# A minibinder on the face of a four-helix bundle

The starting design is an 86-residue helical minibinder that lays its second helix along a four-helix bundle protein from the Patescibacteria group.

Target sequence: MGTKIDTIFTEILELLLLAKYADKNNKPLLINKAIAKLDCLKFFLQIAWEIKALDNKKFTHLSQPLIEIGRMLGGWRKQLQK

Starting design: MSKKLKEAEKIYEEAAKAQEESEELIEDPEEVFAYGLIYHLAELAYLIAASEDAGLKISDRTIRVGKEGVKDYKEYVEELKKEKKQ

Predicted structure:
């Protein structure tokens, strides 16, 4: 579980760095892939909380940046649409 | 605690400083989103690294990629500062 979460997180980071330097036409595809992987990350973190591996405090703290990352990815995608 | 936790904490601290220093400097909305994402991802990396007792972990690859992203952010902020002073 921890290895899966780390792998997904690394992939999100790499997709965002690629998107930053990609041609404008290719940015939405990379951002969409990052959004999909963010959903997967949220799913595994939710499972970790449900099985009590993450306590409520840790889960709450992790959830805050997840919400902001999702908002900014959506905003970036919308900005690219004009 | 762990070496990776200390590295993740430093990355987050540097990203937070860059975001603070970039306040009112970044005018391009796309750069606001891109660098805001780097900041929040650095925060998330730190929180994951701080949750080792819950079975979460951060790899060396994640730390390296995070360092690259924050370095890029810091360099961009320095460029904006030079442009504003010209």
């Amino acid at each position: 579980m921890g290895t899966k979460i780390d792998t997904i997180f690394t992939e999100i980071l790499e997709l965002l760095l690629l998107a930053k330097y990609a041609d404008k036409n290719n940015k939405p595809l990379l951002i969409n892939k990052a959004i999909a992987k963010l959903d997967c990350l949220k799913f595994f973190l939710q499972i970790a909380w449900e099985i009590k591996a993450l306590d409520n405090k840790k889960f709450t703290h992790l959830s805050q940046p997840l919400i902001e990352i999702g908002r900014m990815l959506g905003g970036w995608r919308k900005q690219l649409q004009k | 605690m762990s070496k990776k936790l200390k590295e993740a904490e430093k990355i987050y601290e540097e990203a937070a400083k860059a975001q603070e220093e970039s306040e009112e400097l970044i005018e391009d909305p796309e750069e606001v989103f891109a660098y805001g994402l780097i900041y929040h991802l650095a925060e998330l990396a730190y929180l994951i690294a701080a949750s080792e007792d819950a079975g979460l972990k951060i790899s060396d690859r994640t730390i390296r990629v995070g360092k690259e992203g924050v370095k890029d952010y810091k360099e961009y902020v320095e460029e904006l500062k030079k442009e504003k002073k010209q």

Binder F33 and L37 lie against target M72 and W76, while binder L41, L44 and I48 gather around target F9. Salt bridges flank this hydrophobic strip, joining binder E31 to target K20 and binder D53 to target K58. The following loop and helix 3 add hydrogen bonds to target D6 and T10.

All structures and binding outcomes here are computed predictions, with no measurement behind them. Each variant is built on, and compared with, the baseline, meaning the best design so far. Mutations always refer to the binder.

## Helices 2 and 3

The T62K+D72I variant is predicted to lose much of its affinity for the target. In helix 3, T62 hydrogen-bonds to target D6 and T10. Lysine keeps the T10 bond and forms a salt bridge with D6, but binder S59 loses a hydrogen bond to D6, suggesting crowding. Isoleucine at 72 cannot maintain the hydrogen bond to target Y21.

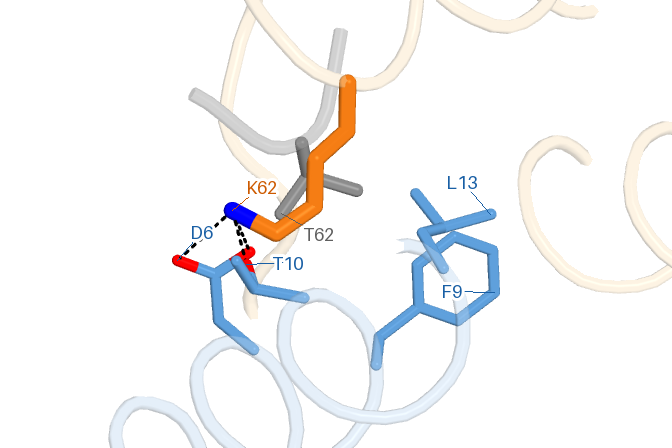
T62K beside target D6, F9, T10 and L13, with the old side chain gray, the new one orange and target residues blue. In every panel, a dashed line is a polar contact in that particular model; the text goes by what most predictions agree on, which may be fewer bonds.

If F33H+L41W is made, binding is expected to be comparable, and the baseline stays. Histidine still covers target M72, G75 and W76, though not Q79. Tryptophan gives up target L16 and I69 but keeps F9 and L13, adding a hydrogen bond to the F9 backbone that may compensate.

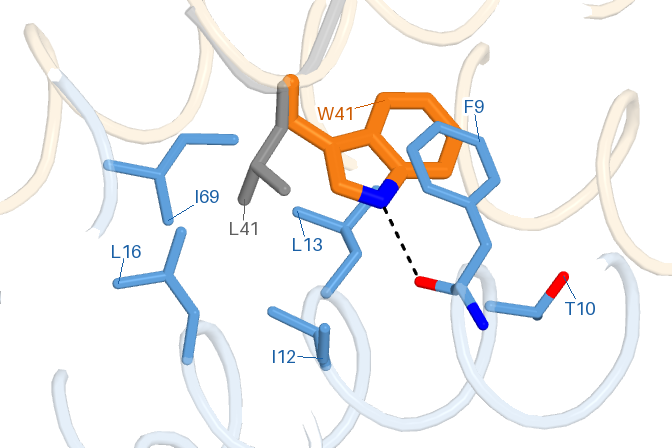
L41W with target F9, L13, L16 and I69.

The predicted consequence of L37Y+L56G is greatly weakened binding. Tyrosine hydrogen-bonds to the backbone of target L16 but abandons I69, M72 and L73, as though too large for the leucine's pocket. Glycine leaves the loop without its hold on target L54, and the salt bridge from binder E31 to target K20 also disappears.

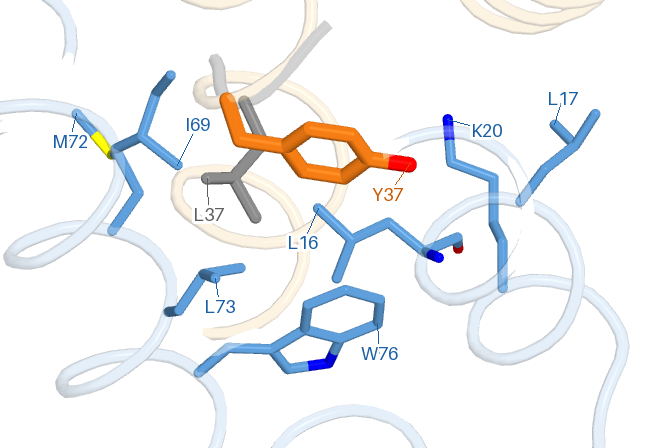
L37Y among target L16, I69, M72, L73 and W76.

Introducing V65T+G66P is expected to lower binding. Threonine retains target L13 but loses E14. Proline touches L13 more fully than glycine did, yet it lacks a backbone NH and may distort helix 3.

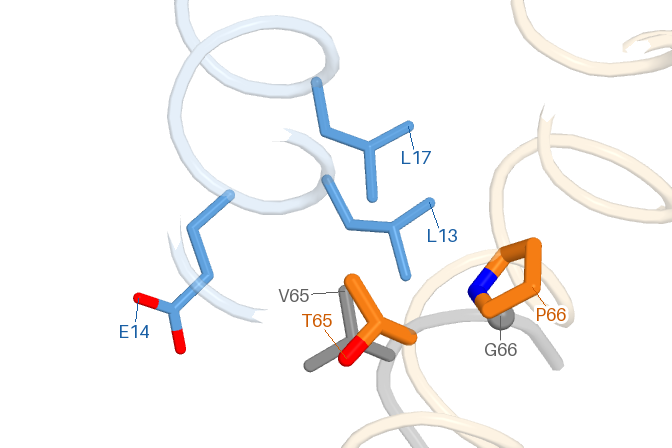
V65T and G66P facing target L13, E14 and L17.

Once A34F+L56V is introduced, the modelled interaction weakens. Phenylalanine adds target L16 and L17 to the alanine's contacts, but binder Y35 loses its hydrogen bond to target K20, perhaps displaced by the ring. Valine trades target L54 for I5.

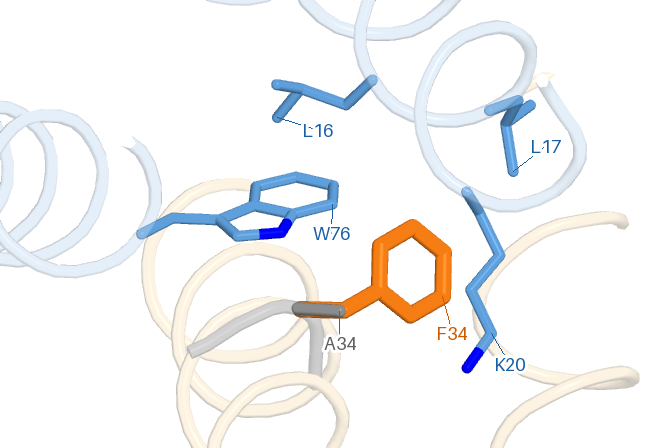
A34F with target L16, L17, K20 and W76.

## The connecting loop and its neighbours

If G36A+S59H were made, predicted binding would be compromised. Alanine settles against target M72, which glycine only grazed. Histidine keeps the backbone hydrogen bond to target D6 but loses the one made by the serine hydroxyl, a plausible source of the decline.

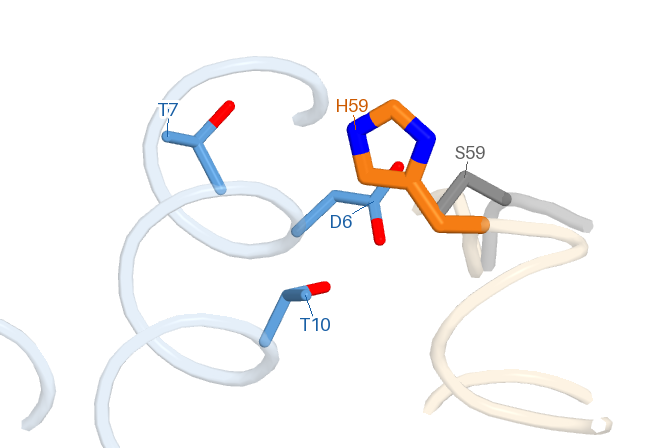
S59H near target D6, T7 and T10.

The E43Y+K57N variant is predicted to keep the affinity of the baseline and is not carried forward. Tyrosine rests on target P65, as glutamate did. Asparagine gives up the lysine's packing on target G2 and T3 but hydrogen-bonds to the T3 backbone. Neither original charge appears essential.

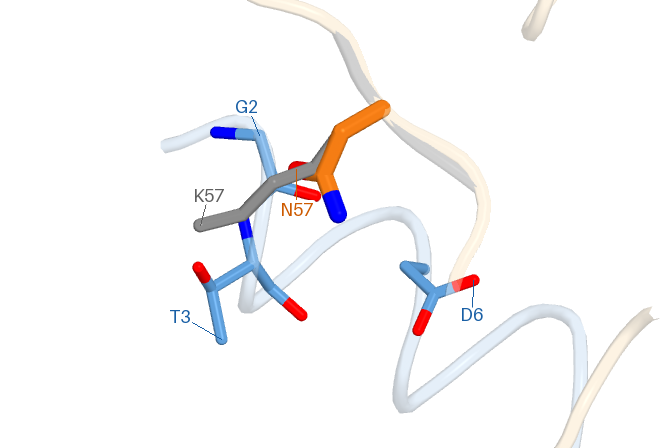
K57N beside target G2, T3 and D6.

If I48P+I58M is made, predicted binding is far poorer. Both isoleucines touched target F9, but the variant cannot be placed reliably, so its contacts are unknown. A proline inside helix 2 may disrupt the main binding element.

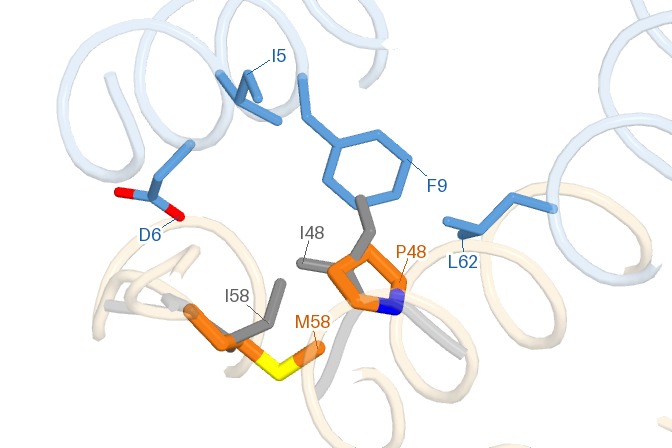
I48P and I58M laid onto the earlier design's pose, with target I5, D6, F9 and L62.

## Along helix 2, from target W76 to K58

For F33L+D53V, the computed consequence is sharply weakened binding. Leucine keeps target M72 and W76 but misses G75 and Q79. Valine lies against target A53 and L54 and cannot pair with K58, while binder I48 leaves target F9. The lost salt bridge may have anchored this end of the helix.

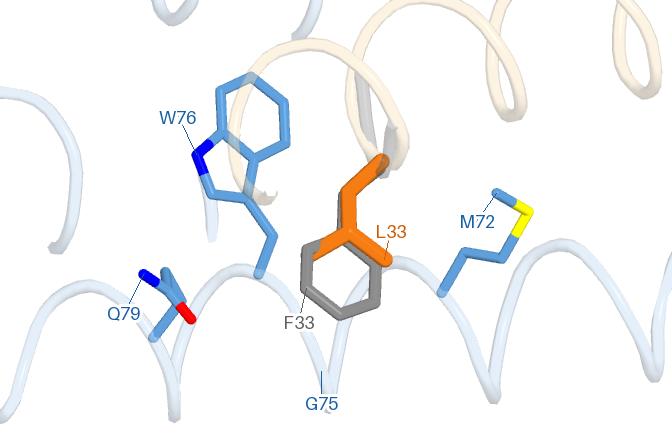
F33L over target M72, G75, W76 and Q79.

Introducing E30D+L37I is predicted to raise binding, and this variant becomes the baseline. The shorter aspartate stays beside target K27 and now hydrogen-bonds to W76. Isoleucine releases target I69 but keeps L16, M72, L73 and W76, and binder I38 gains contact with L16. Either the new bond or the adjusted packing could be responsible.

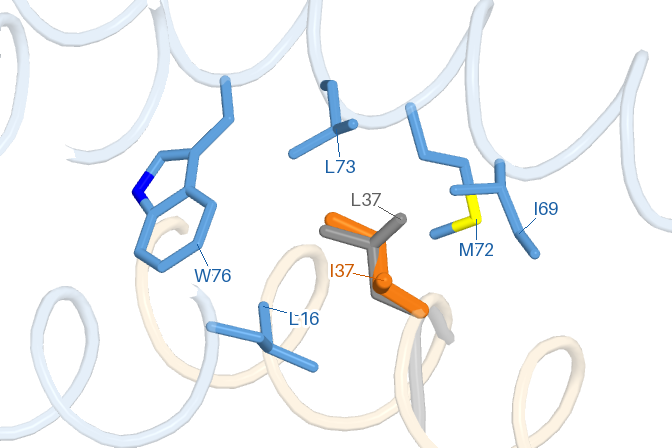
L37I among target L16, I69, M72, L73 and W76.

Once E31D+D53M is introduced, the predicted interaction weakens greatly. Aspartate preserves the salt bridge to target K20, whereas methionine touches target A53, L54 and K58 without a charge to offer. Binder I48 again leaves target F9, so suspicion falls on position 53.

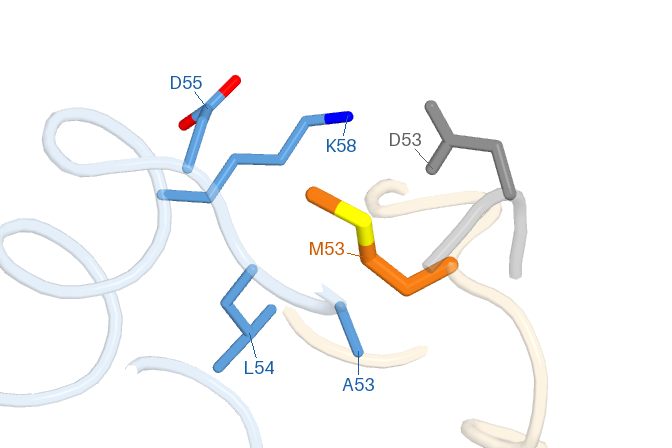
D53M with target A53, L54, D55 and K58.

If I38V+L56F were made, binding would probably be severely compromised in the model. The shorter valine scarcely reaches target L16. Phenylalanine adds target I5 and A48 to L45 and L54, but binder K57 loses its packing on target G2 and T3, suggesting that the ring shifts the loop.

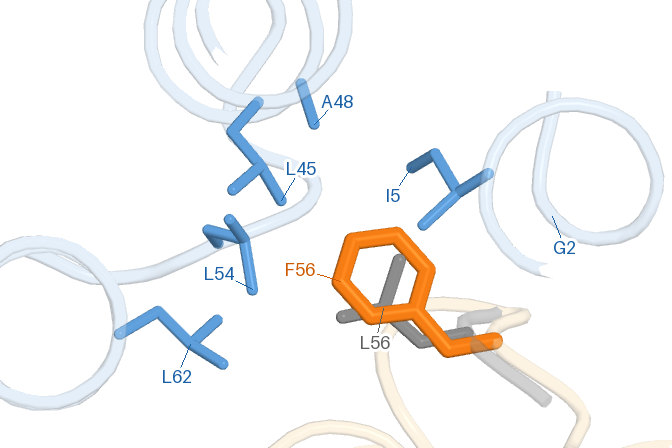
I38V's partner mutation, L56F, among target I5, L45, A48 and L54.

The D53T+A54I variant is expected to lose a great deal of affinity. Threonine contacts target A53 and L54 in place of the K58 salt bridge, and isoleucine loses the alanine's contact with target L54. As with the other neutral replacements at 53, binder I48 separates from target F9.

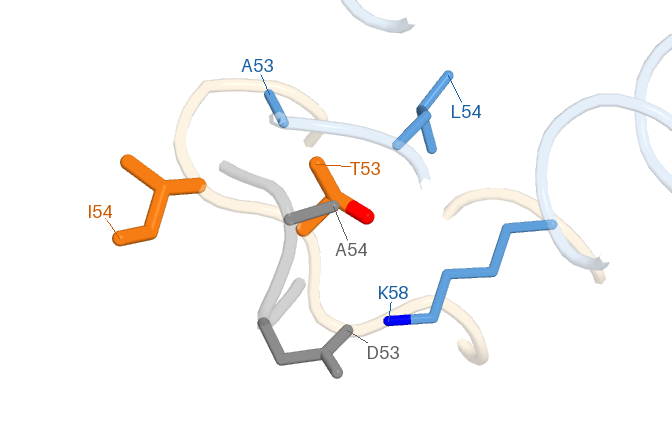
D53T and A54I near target A53, L54 and K58.

If D30Q+T62P is made, the prediction is for much poorer binding. The original residues hydrogen-bond to target W76 and to D6 and T10, respectively. No dependable binding geometry emerges for the variant, although proline has no hydroxyl to offer and may strain helix 3.

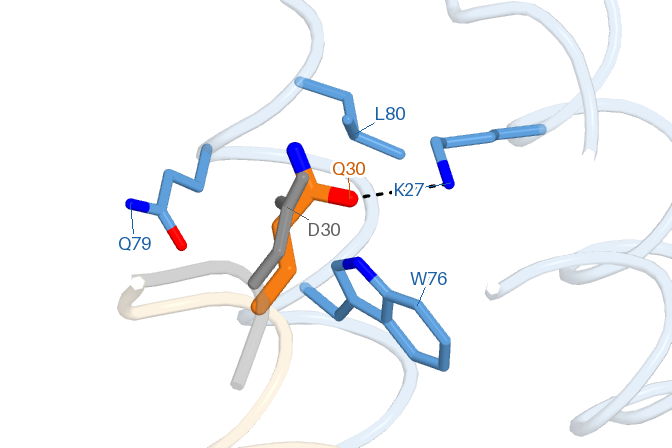
D30Q with target K27, W76, Q79 and L80.

The expected consequence of A34Y+I58H is weakened binding. Histidine hydrogen-bonds to target D6 and lies on F9, both of which isoleucine only brushed. Tyrosine reaches target L16 and L17, as phenylalanine did, while binder I38 and L41 lose L16. A large ring at 34 may interfere with its neighbours' packing.

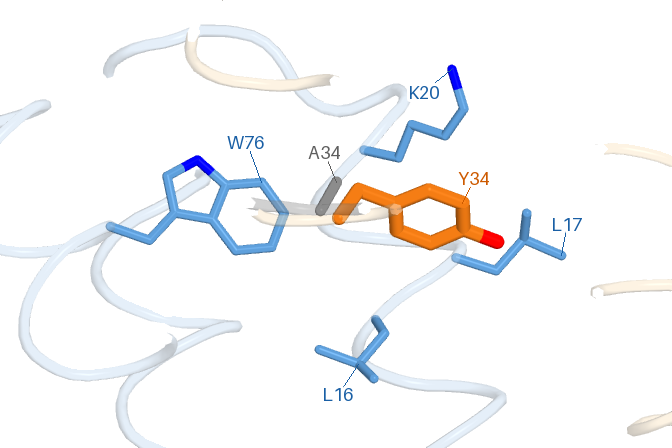
A34Y with target L16, L17, K20 and W76.

Introducing A54S+G66L is predicted to raise binding, making this the new baseline. Serine keeps the contact with target L54 and adds hydrogen bonds to target K58 and the A53 backbone. Leucine packs against target L13, which glycine hardly reached, and should also suit helix 3 better. Their separate contributions are unresolved.

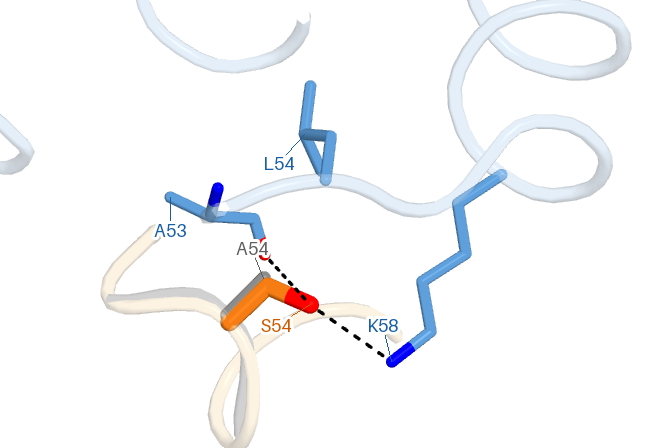
A54S beside target A53, L54 and K58.

Once D30V+F33I is introduced, the computed interaction weakens. Valine touches target W76 and Q79 but gives up K27 and the hydrogen bond to W76. Isoleucine still covers target M72, G75 and W76, though it loses Q79. The missing hydrogen bond or the missing flat ring could explain the result.

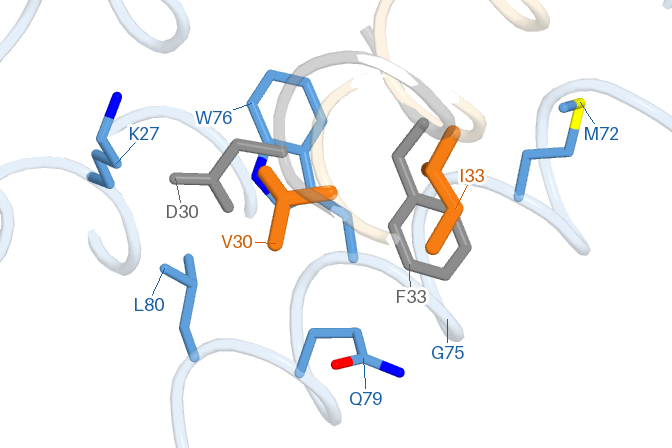
F33I and D30V with target K27, M72, G75, W76 and Q79.

## The interface as a whole

The best design carries E30D+L37I+A54S+G66L. It is predicted to bind better than the starting design, with a confidently modelled interface.

Final design: MSKKLKEAEKIYEEAAKAQEESEELIEDPDEVFAYGIIYHLAELAYLIAASEDSGLKISDRTIRVLKEGVKDYKEYVEELKKEKKQ

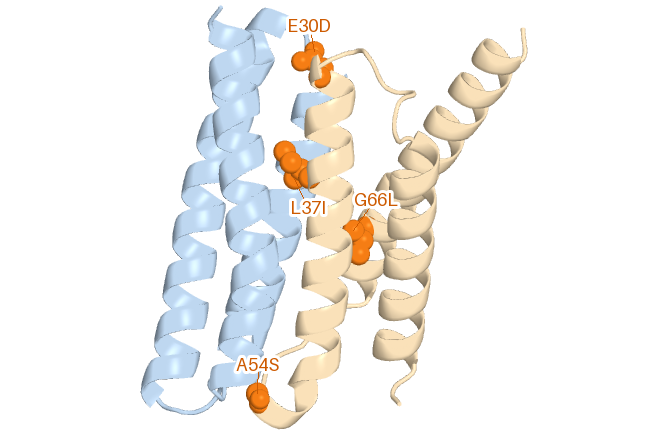
The whole final complex, with the target pale blue, the binder pale orange and side chains that differ from the start as orange spheres.

Because every variant pairs two mutations, preferences at single positions remain inferences. The predictions favor a hydrophobic strip along binder helix 2: a ring at 33 over target M72 and W76, isoleucine at 37 and 38 beside target L16, and nonpolar residues at 41, 44 and 48 around target F9. They also favor leucine at binder 56 against target L54 and at binder 66 against target L13.

Around this strip, the predictions favor compact polar side chains. These are aspartate at binder 30 for target W76, aspartate at 53 and serine at 54 for target K58, and serine at 59 and threonine at 62 for target D6. Binder 31 and 72 supply acidic partners for target K20, while 43 and 57 appear tolerant of change.

The predictions disfavor removing the charge at binder 53, placing large rings at 34, 37 or 56, shrinking 56, and putting proline in either contacting helix. Added bulk often gains local contacts while costing others nearby, so this target seems to prefer side chains that fill a gap and leave the surrounding hydrogen bonds and salt bridges in place.